Side-chain swaps in a minibinder against YhfA

The target was the protein YhfA from Pseudomonadota.

Target sequence: MKANVKWIDKMQLMGTSETGHGILMDGDRNGIAASPMEVVLMGMGACSTIDVVDILKTGRQNILGCEVDLTSERAPEPPRVFTKINAHFIVSGTDLNEKKVKRAVELSMEKYCSVAKMLEKAAEITSSYEIVVK

Starting binder sequence: MTLEELVEKAEELLEELEEILIEKGKDAEEYTRMIAYIGDDLKYYVENGDDEDEEEIYDFIEDLIDALEDAIEELQ

The two are predicted to dock like this:
């Protein structure tokens, strides 16, 4: 896998994937895009959400929505790495089986989410879920 | 069919799908993850069956079999 990141101006950065897709990033908290650390956090959320949706569809669950709320703690001193991350999944659909939802979240976060498995070597990663009836 | 027979059927379908993926290569990459998930779920439900309703486990495995049969049909 390859990617490119180019400095634009100030703290603004353009990331380009090997497949030609771009993500604007900004190291300035008051800037115009997500920070690099926010992109890492969102990358974990995206990776795990893909797993959860796929697992639930395989388990014949009628899923209508899935999102994840990510919260984190960082070390107080530079380089201020993530020390804790919680992933709270909000799953919606009809007639969802709670055991299957719980299993999907666990299977993703404990085994299949590549980003979570990488980050857990440096941070404590926890997960939780709730089911929203639609 | 008994729960043991249902598990055996699911395992046979997994092996069949794995063989198809080897033959199909790149056209079946999305199913590689599905096989992994189903394999882990089969092991999980069998290992945790004592703590769960056997009829409910049976239904879960039937759903996995349905997914395997659909995947095999789509790839053939």
């Amino acid at each position: 896998m390859k990617a490119n990141v180019k400095w634009i101006d100030k703290m603004q950065l353009m990331g380009t994937s090997e497949t030609g897709h771009g993500i604007l990033m900004d190291g300035d908290r008051n800037g115009i895009a997500a920070s690099p650390m926010e992109v890492v956090l969102m990358g974990m959320g995206a990776c795990s959400t893909i797993d959860v949706v796929d697992i639930l569809k395989t388990g014949r669950q009628n899923i209508l929505g899935c999102e994840v709320d990510l919260t984190s703690e960082r070390a107080p001193e530079p380089p201020r790495v993530f020390t804790k991350i919680n992933a709270h999944f909000i799953v919606s659909g009809t007639d969802l089986n709670e055991k299957k939802v719980k299993r999907a979240v666990e299977l993703s976060m404990e085994k299949y989410c590549s980003v979570a498995k990488m980050l857990e070597k440096a941070a404590e990663i926890t997960s939780s879920y709730e089911i929203v009836v639609k | 069919m008994t729960l043991e027979e249902l598990v055996e059927k699911a395992e046979e379908l997994l092996e069949e799908l794995e063989e198809i993926l080897i033959e199909k290569g790149k056209d079946a990459e999305e199913y590689t993850r599905m096989i992994a998930y189903i394999g882990d779920d089969l092991k999980y439900y069998v290992e945790n069956g004592d703590d769960e309703d056997e009829e409910e486990i049976y239904d879960f495995i039937e759903d996995l079999i349905d997914a395997l049969e659909d995947a095999i049909e789509e790839l053939q």

All structures and binding outcomes below are predictions drawn from modelled interfaces, and none was measured.

1. The first design made the swap D40->F in helix 2 of the starting binder, the initial reference. D40 formed a salt bridge with target K111, hydrogen-bonded to Y112, lay against L107 and had a backbone hydrogen bond with R103. The swap was expected to reduce affinity sharply and was dropped. No reliable binding arrangement emerged, probably because a bulky, nonpolar ring could not replace the carboxylate's polar bonds.

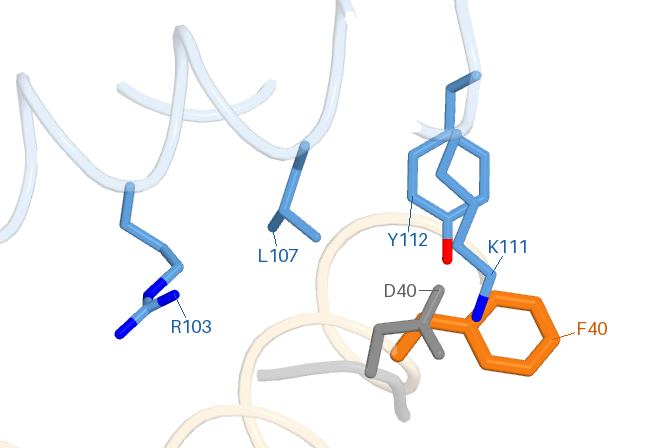
D40->F beside target R103, L107, K111 and Y112, with the old side chain gray, the new one orange and target residues blue. The close-ups each come from a single predicted structure, whose polar contacts are dashed; the description keeps to bonds found in a majority of the models.

2. The swap D41->L replaced the next residue along helix 2, which made a salt bridge with target R103. It was expected to enhance affinity, and this design became the reference. The leucine rested against target L107, while binder D40 lost its backbone bond with R103. Covering a hydrophobic patch was apparently worth more here than an ion pair, which must compete with water.

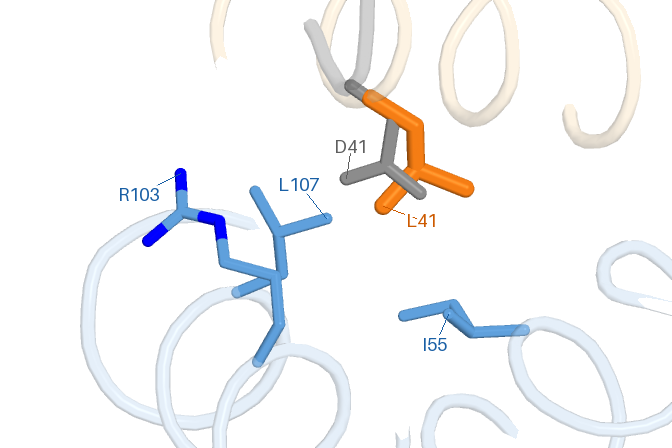
D41->L with target I55, R103 and L107.

3. In helix 3, F60->L exchanged a ring that lay against target N97 and K100. A large loss of affinity was predicted, so F60 stayed. Leucine reached only K100, and salt bridges shifted elsewhere: binder E52 replaced D53 as a partner of target K99, and binder D66 lost target R60. The broad aromatic face probably covered this surface better than a smaller, branched side chain.

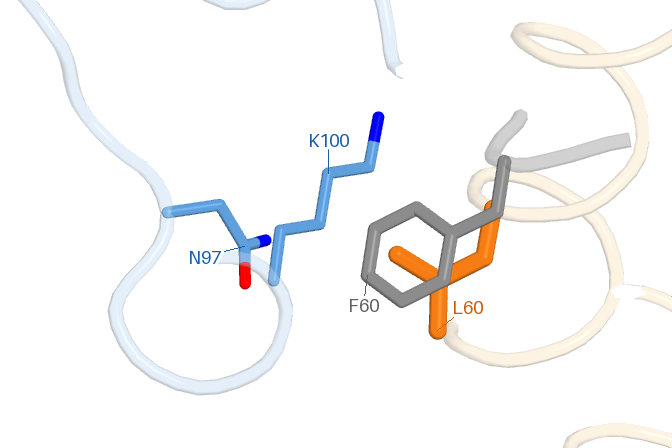
F60->L with target N97 and K100.

4. Further along helix 3, A67->T altered a residue touching target T58. The model pointed to enhanced affinity, making this the new reference. Threonine kept the contact and added a hydrogen bond to the T58 backbone. Binder L64 also met T58, although binder D66 gave up its bonds to target R60. A small side chain able both to fit closely and to bond seemed to suit this spot.

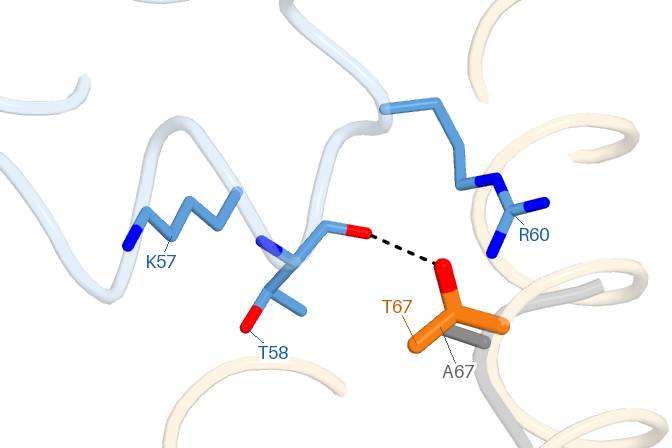
A67->T with target K57, T58 and R60.

5. Binder D51, in helix 2, had no lasting contact with the target before the swap D51->E. Expected affinity was essentially unchanged, and the reference stood. The glutamate likewise found no partner, so extra length with the same charge seemed to matter little.

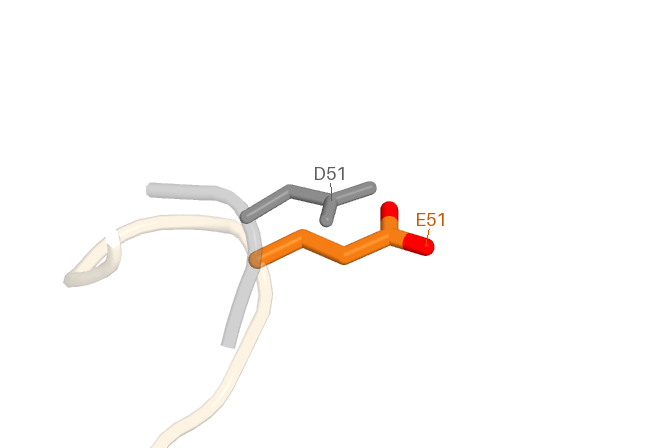
Binder D51->E, with no target residue near enough to draw.

6. This design combined D27->G, A36->S and E52->Y. The loop residues D27 and E52 made no persistent target contact, while A36 in helix 2 lay against target Y112 and bonded to it through the backbone. Together the swaps were expected to enhance affinity, and all three entered the reference. Serine added a hydrogen bond to Y112, the new tyrosine leaned on target K99, and glycine remained out of contact. Either new interaction could have helped, as could glycine's flexibility in a loop, but no swap was tested alone.

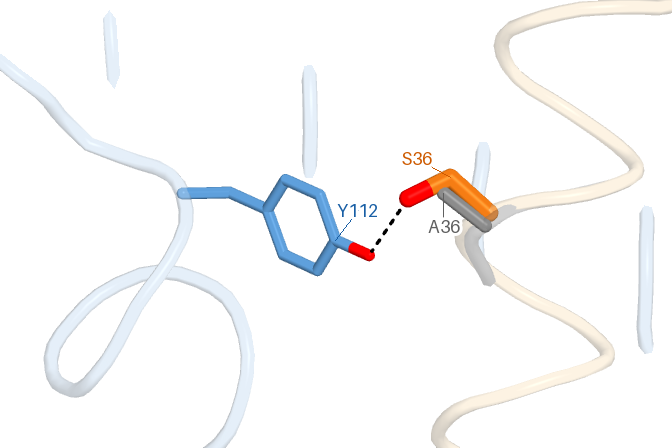
A36->S with target Y112.

7. The swap M34->I changed a helix 2 residue that only grazed target T58. Predicted affinity held about level, and M34 was retained. Isoleucine made the same marginal contact, suggesting that the two hydrophobic shapes were interchangeable here.

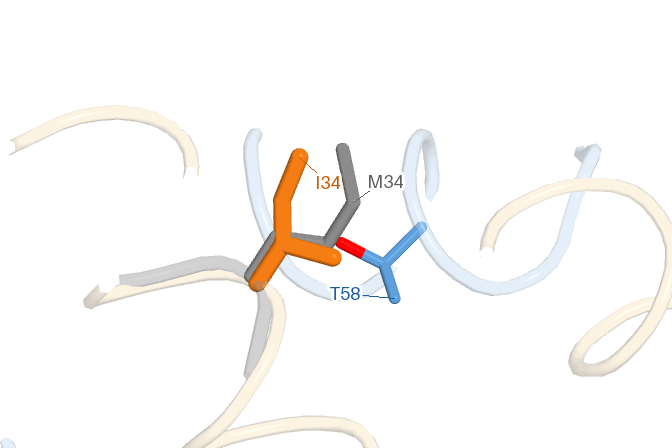
M34->I with target T58.

8. Next came Y45->N, L64->A and D70->N together. Y45 in helix 2 brushed target K100. In helix 3, L64 brushed target T58 and G59, and D70 formed a salt bridge with target R60. The combination was expected to reduce affinity greatly and was set aside. The model could not place the binder with confidence. Removing a charge and shrinking two large side chains may have cost both attraction and internal support, though their shares could not be separated.

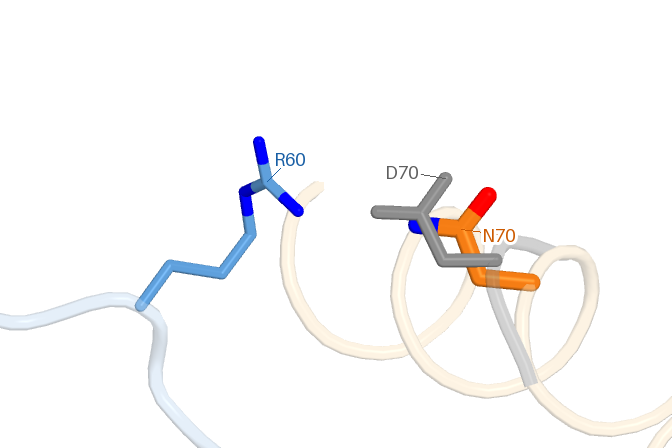
D70->N with target R60.

9. In helix 1, I20->L altered a residue that did not engage the target. No appreciable change in affinity was expected, and the swap was not kept. Leucine, similar in size and hydrophobicity, also stayed clear of the interface.

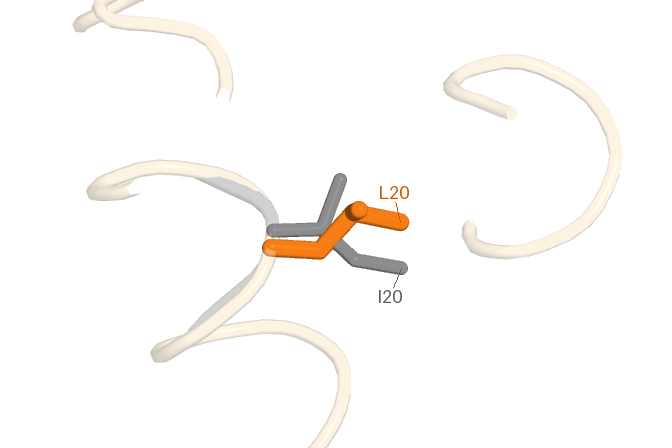
I20->L, with no target residue within drawing range.

10. The swaps R33->K, L64->F and D70->S were made together. R33 in helix 2 formed salt bridges with target D51 and D54, L64 lightly touched target T58 and G59, and D70 paired with target R60. Affinity was expected to fall, leaving the reference in place. Lysine bridged only to D51, serine scarcely reached R60, and phenylalanine settled against G59. Binder L41 moved from target I55 to R103, and binder F60 lost target K99. The missing ion pairs offered a plausible cause, since arginine's broad guanidinium spans neighbouring acids more readily than lysine's amine, but the larger residue at 64 may also have contributed.

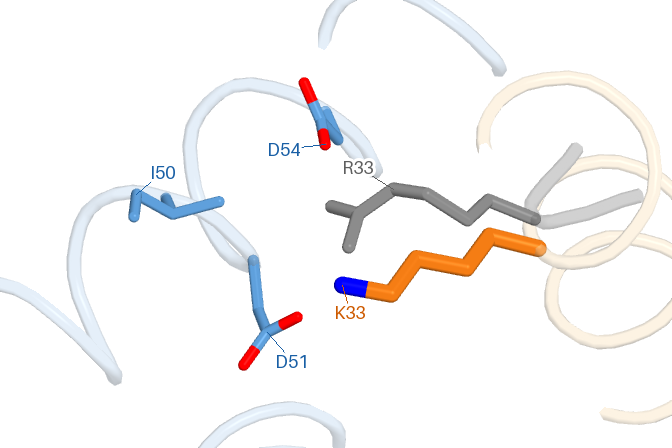
R33->K with target I50, D51 and D54.

11. The swap D50->E lengthened a helix 2 residue with no regular partner on the target. The prediction showed affinity staying much the same, so D50 remained. Glutamate preserved the charge and formed no lasting contact either.

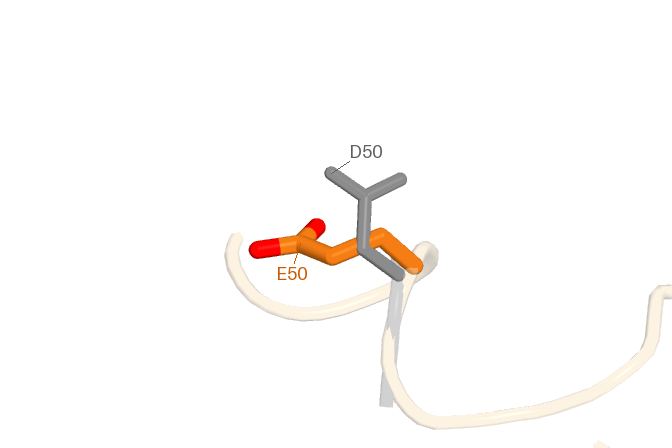
D50->E, with no target residue close enough to show.

12. Helix 2 received D40->Q, Y44->F and D51->E. D40 engaged target L107, K111 and Y112, Y44 lay along target R103, and binder D51 now skimmed target K99. This design was expected to reduce affinity severely and was discarded. It yielded no dependable complex. D51->E had been neutral on an earlier reference, which directed suspicion toward the other swaps. Glutamine cannot form the salt bridge with K111, and its result echoed that of D40->F, although the loss of the Y44 hydroxyl could not be excluded as a cause.

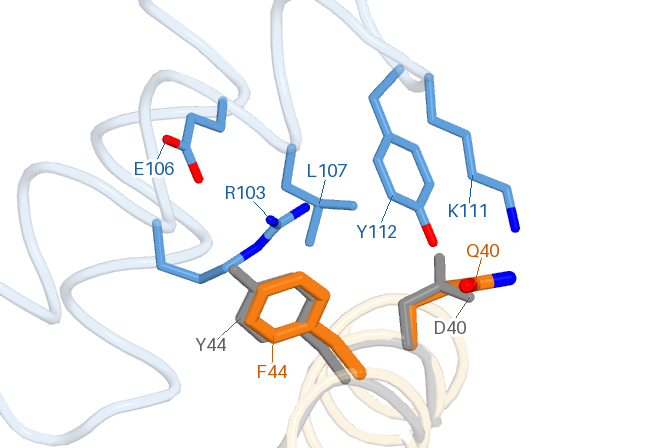
D40->Q and Y44->F, laid onto the earlier design's pose, with target R103, E106, L107, K111 and Y112.

13. Another design joined S36->L, Y37->K and E56->D. S36 bonded to and rested against target Y112. Its neighbour Y37 hydrogen-bonded to target D51 and covered D54, I55 and Y112, while E56 in helix 3 lay along target K99 and formed a salt bridge with it. A steep drop in affinity was predicted, and none of the swaps was adopted. Leucine kept only the backbone bond to Y112, and aspartate kept the K99 salt bridge without the close fit. Lysine touched the same surface as the tyrosine and gained salt bridges to target D51 and D54. Those new pairs evidently did not offset the combined changes, which included the loss of an aromatic ring.

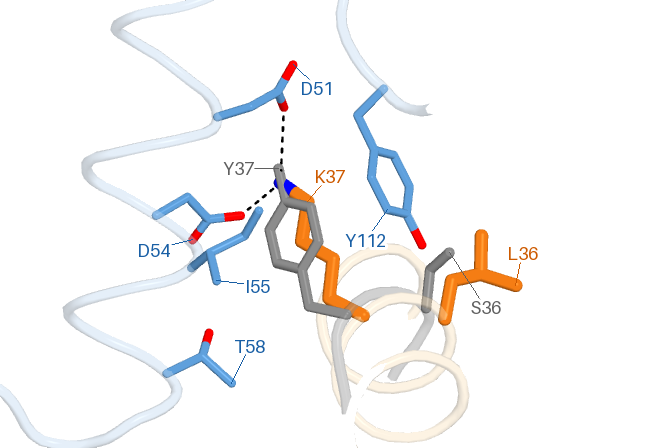
S36->L and Y37->K with target D51, D54, I55, T58 and Y112.

14. The swap L6->V shortened a helix 1 residue lying outside the interface. It was expected to leave affinity about where it was, and the reference kept L6. Valine made no stable target contact, and the helical bundle apparently tolerated its smaller size.

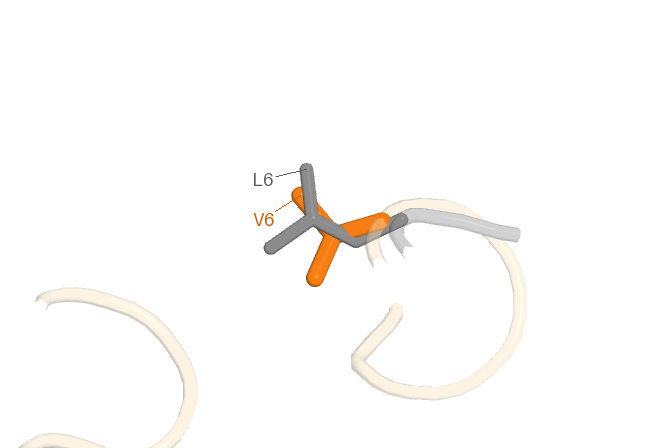
L6->V, with no target residue nearby to draw.

15. In helix 3, D63->Q replaced an acid that touched target R60 and formed a salt bridge with K100. The swap was expected to reduce affinity and was not carried forward. Glutamine still touched R60 but offered K100 only a hydrogen bond, and binder F60 lost contact with target K99. Between these basic residues, a negative charge probably served better than a neutral amide.

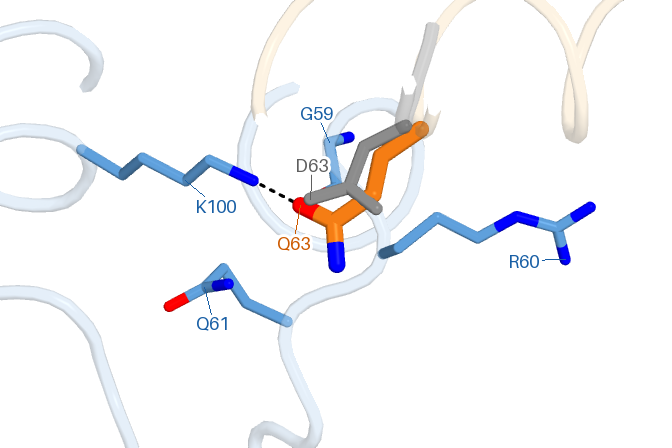
D63->Q with target G59, R60, Q61 and K100.

16. The single swap L64->S changed the helix 3 leucine that made glancing contact with target T58 and G59. Predicted affinity fell heavily, so the leucine stayed. Serine had no sustained target contact, and binder L41 lost its contact with target I55. So slight a direct interaction hardly explained the size of the loss. L64 may instead have braced helices 2 and 3, holding other side chains in position.

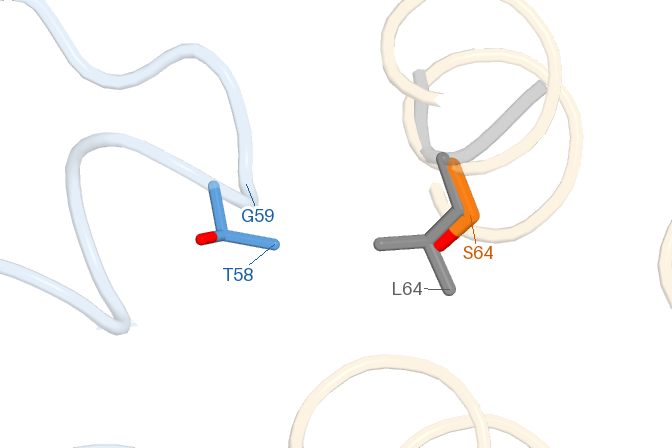
L64->S with target T58 and G59.

17. The swap Y37->F removed the hydroxyl from a residue that bonded to target D51 and covered D54, I55 and Y112. Expected affinity hardly moved, and Y37 was retained. Phenylalanine lost the hydrogen bond but preserved the other contacts, implying that any contribution from this position came mainly through the ring.

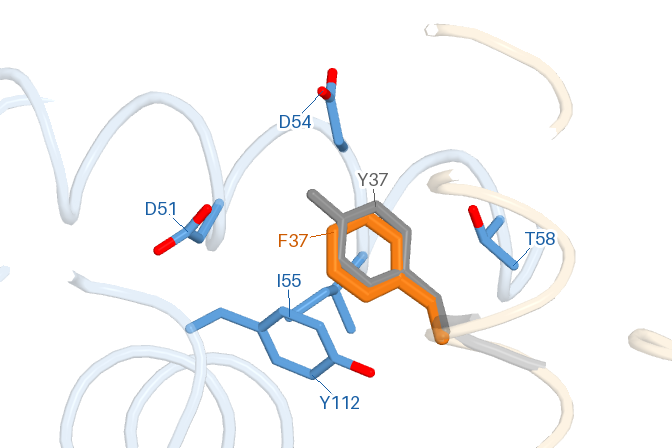
Y37->F with target D51, D54, I55, T58 and Y112.

18. This design carried D51->G, D63->Q and L64->I. Binder D51 was in faint contact with target K99, D63 engaged target R60 and K100, and L64 just reached target T58 and G59. The set was expected to reduce affinity markedly and was rejected. Neither glycine nor isoleucine held a target contact, glutamine again traded the salt bridge for a hydrogen bond, and binder F60 lost target K99. The loss exceeded that of D63->Q alone, so glycine's weak helix propensity or isoleucine's different branching probably added to it.

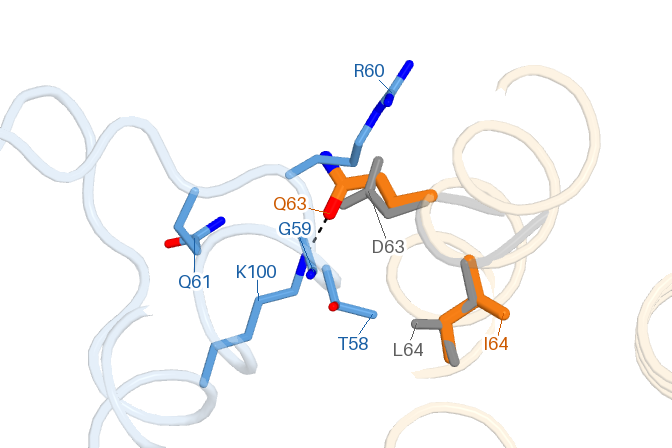
D63->Q and L64->I with target T58, G59, R60, Q61 and K100.

The best design overall was the sixth, which differed from the start by D27->G, A36->S, D41->L, E52->Y and A67->T. Its interface was modelled with confidence, and its affinity was expected to be greatly enhanced over that of the starting binder.

Final binder sequence: MTLEELVEKAEELLEELEEILIEKGKGAEEYTRMISYIGDLLKYYVENGDDYDEEEIYDFIEDLIDTLEDAIEELQ

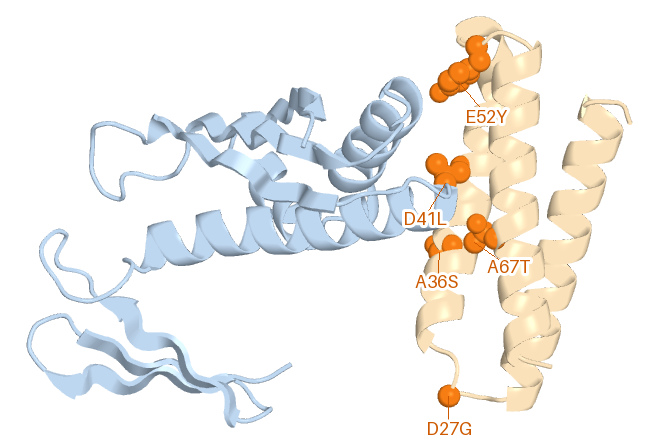
The final complex, with the target pale blue, the binder pale orange and side chains that differ from the start as orange spheres.

Against YhfA, the predictions favored an interface carried by binder helices 2 and 3, with hydrophobic contacts flanked by matching charges. On helix 2, they favored leucine at 41 against target I55 and L107, an aromatic ring at 37 over I55 and Y112, and aspartate at 40 facing K111 and Y112. On helix 3, they favored phenylalanine at 60 across target N97, K99 and K100, aspartate at 63 for K100, threonine at 67 for the T58 backbone, and leucine at 64, possibly as structural support.

Other preferences rested only on combined swaps and were less certain. These were arginine at 33 for target D51 and D54, serine at 36 for Y112, tyrosine at 52 and glutamate at 56 for K99, and aspartate at 70 for R60.

The predictions argued against removing the charge at binder positions 40 or 63, giving up the ring at 60, or placing a small polar residue at 64, however slight its visible contact. Conservative swaps at 6, 20, 34, 50 and 51 made little difference to predicted affinity.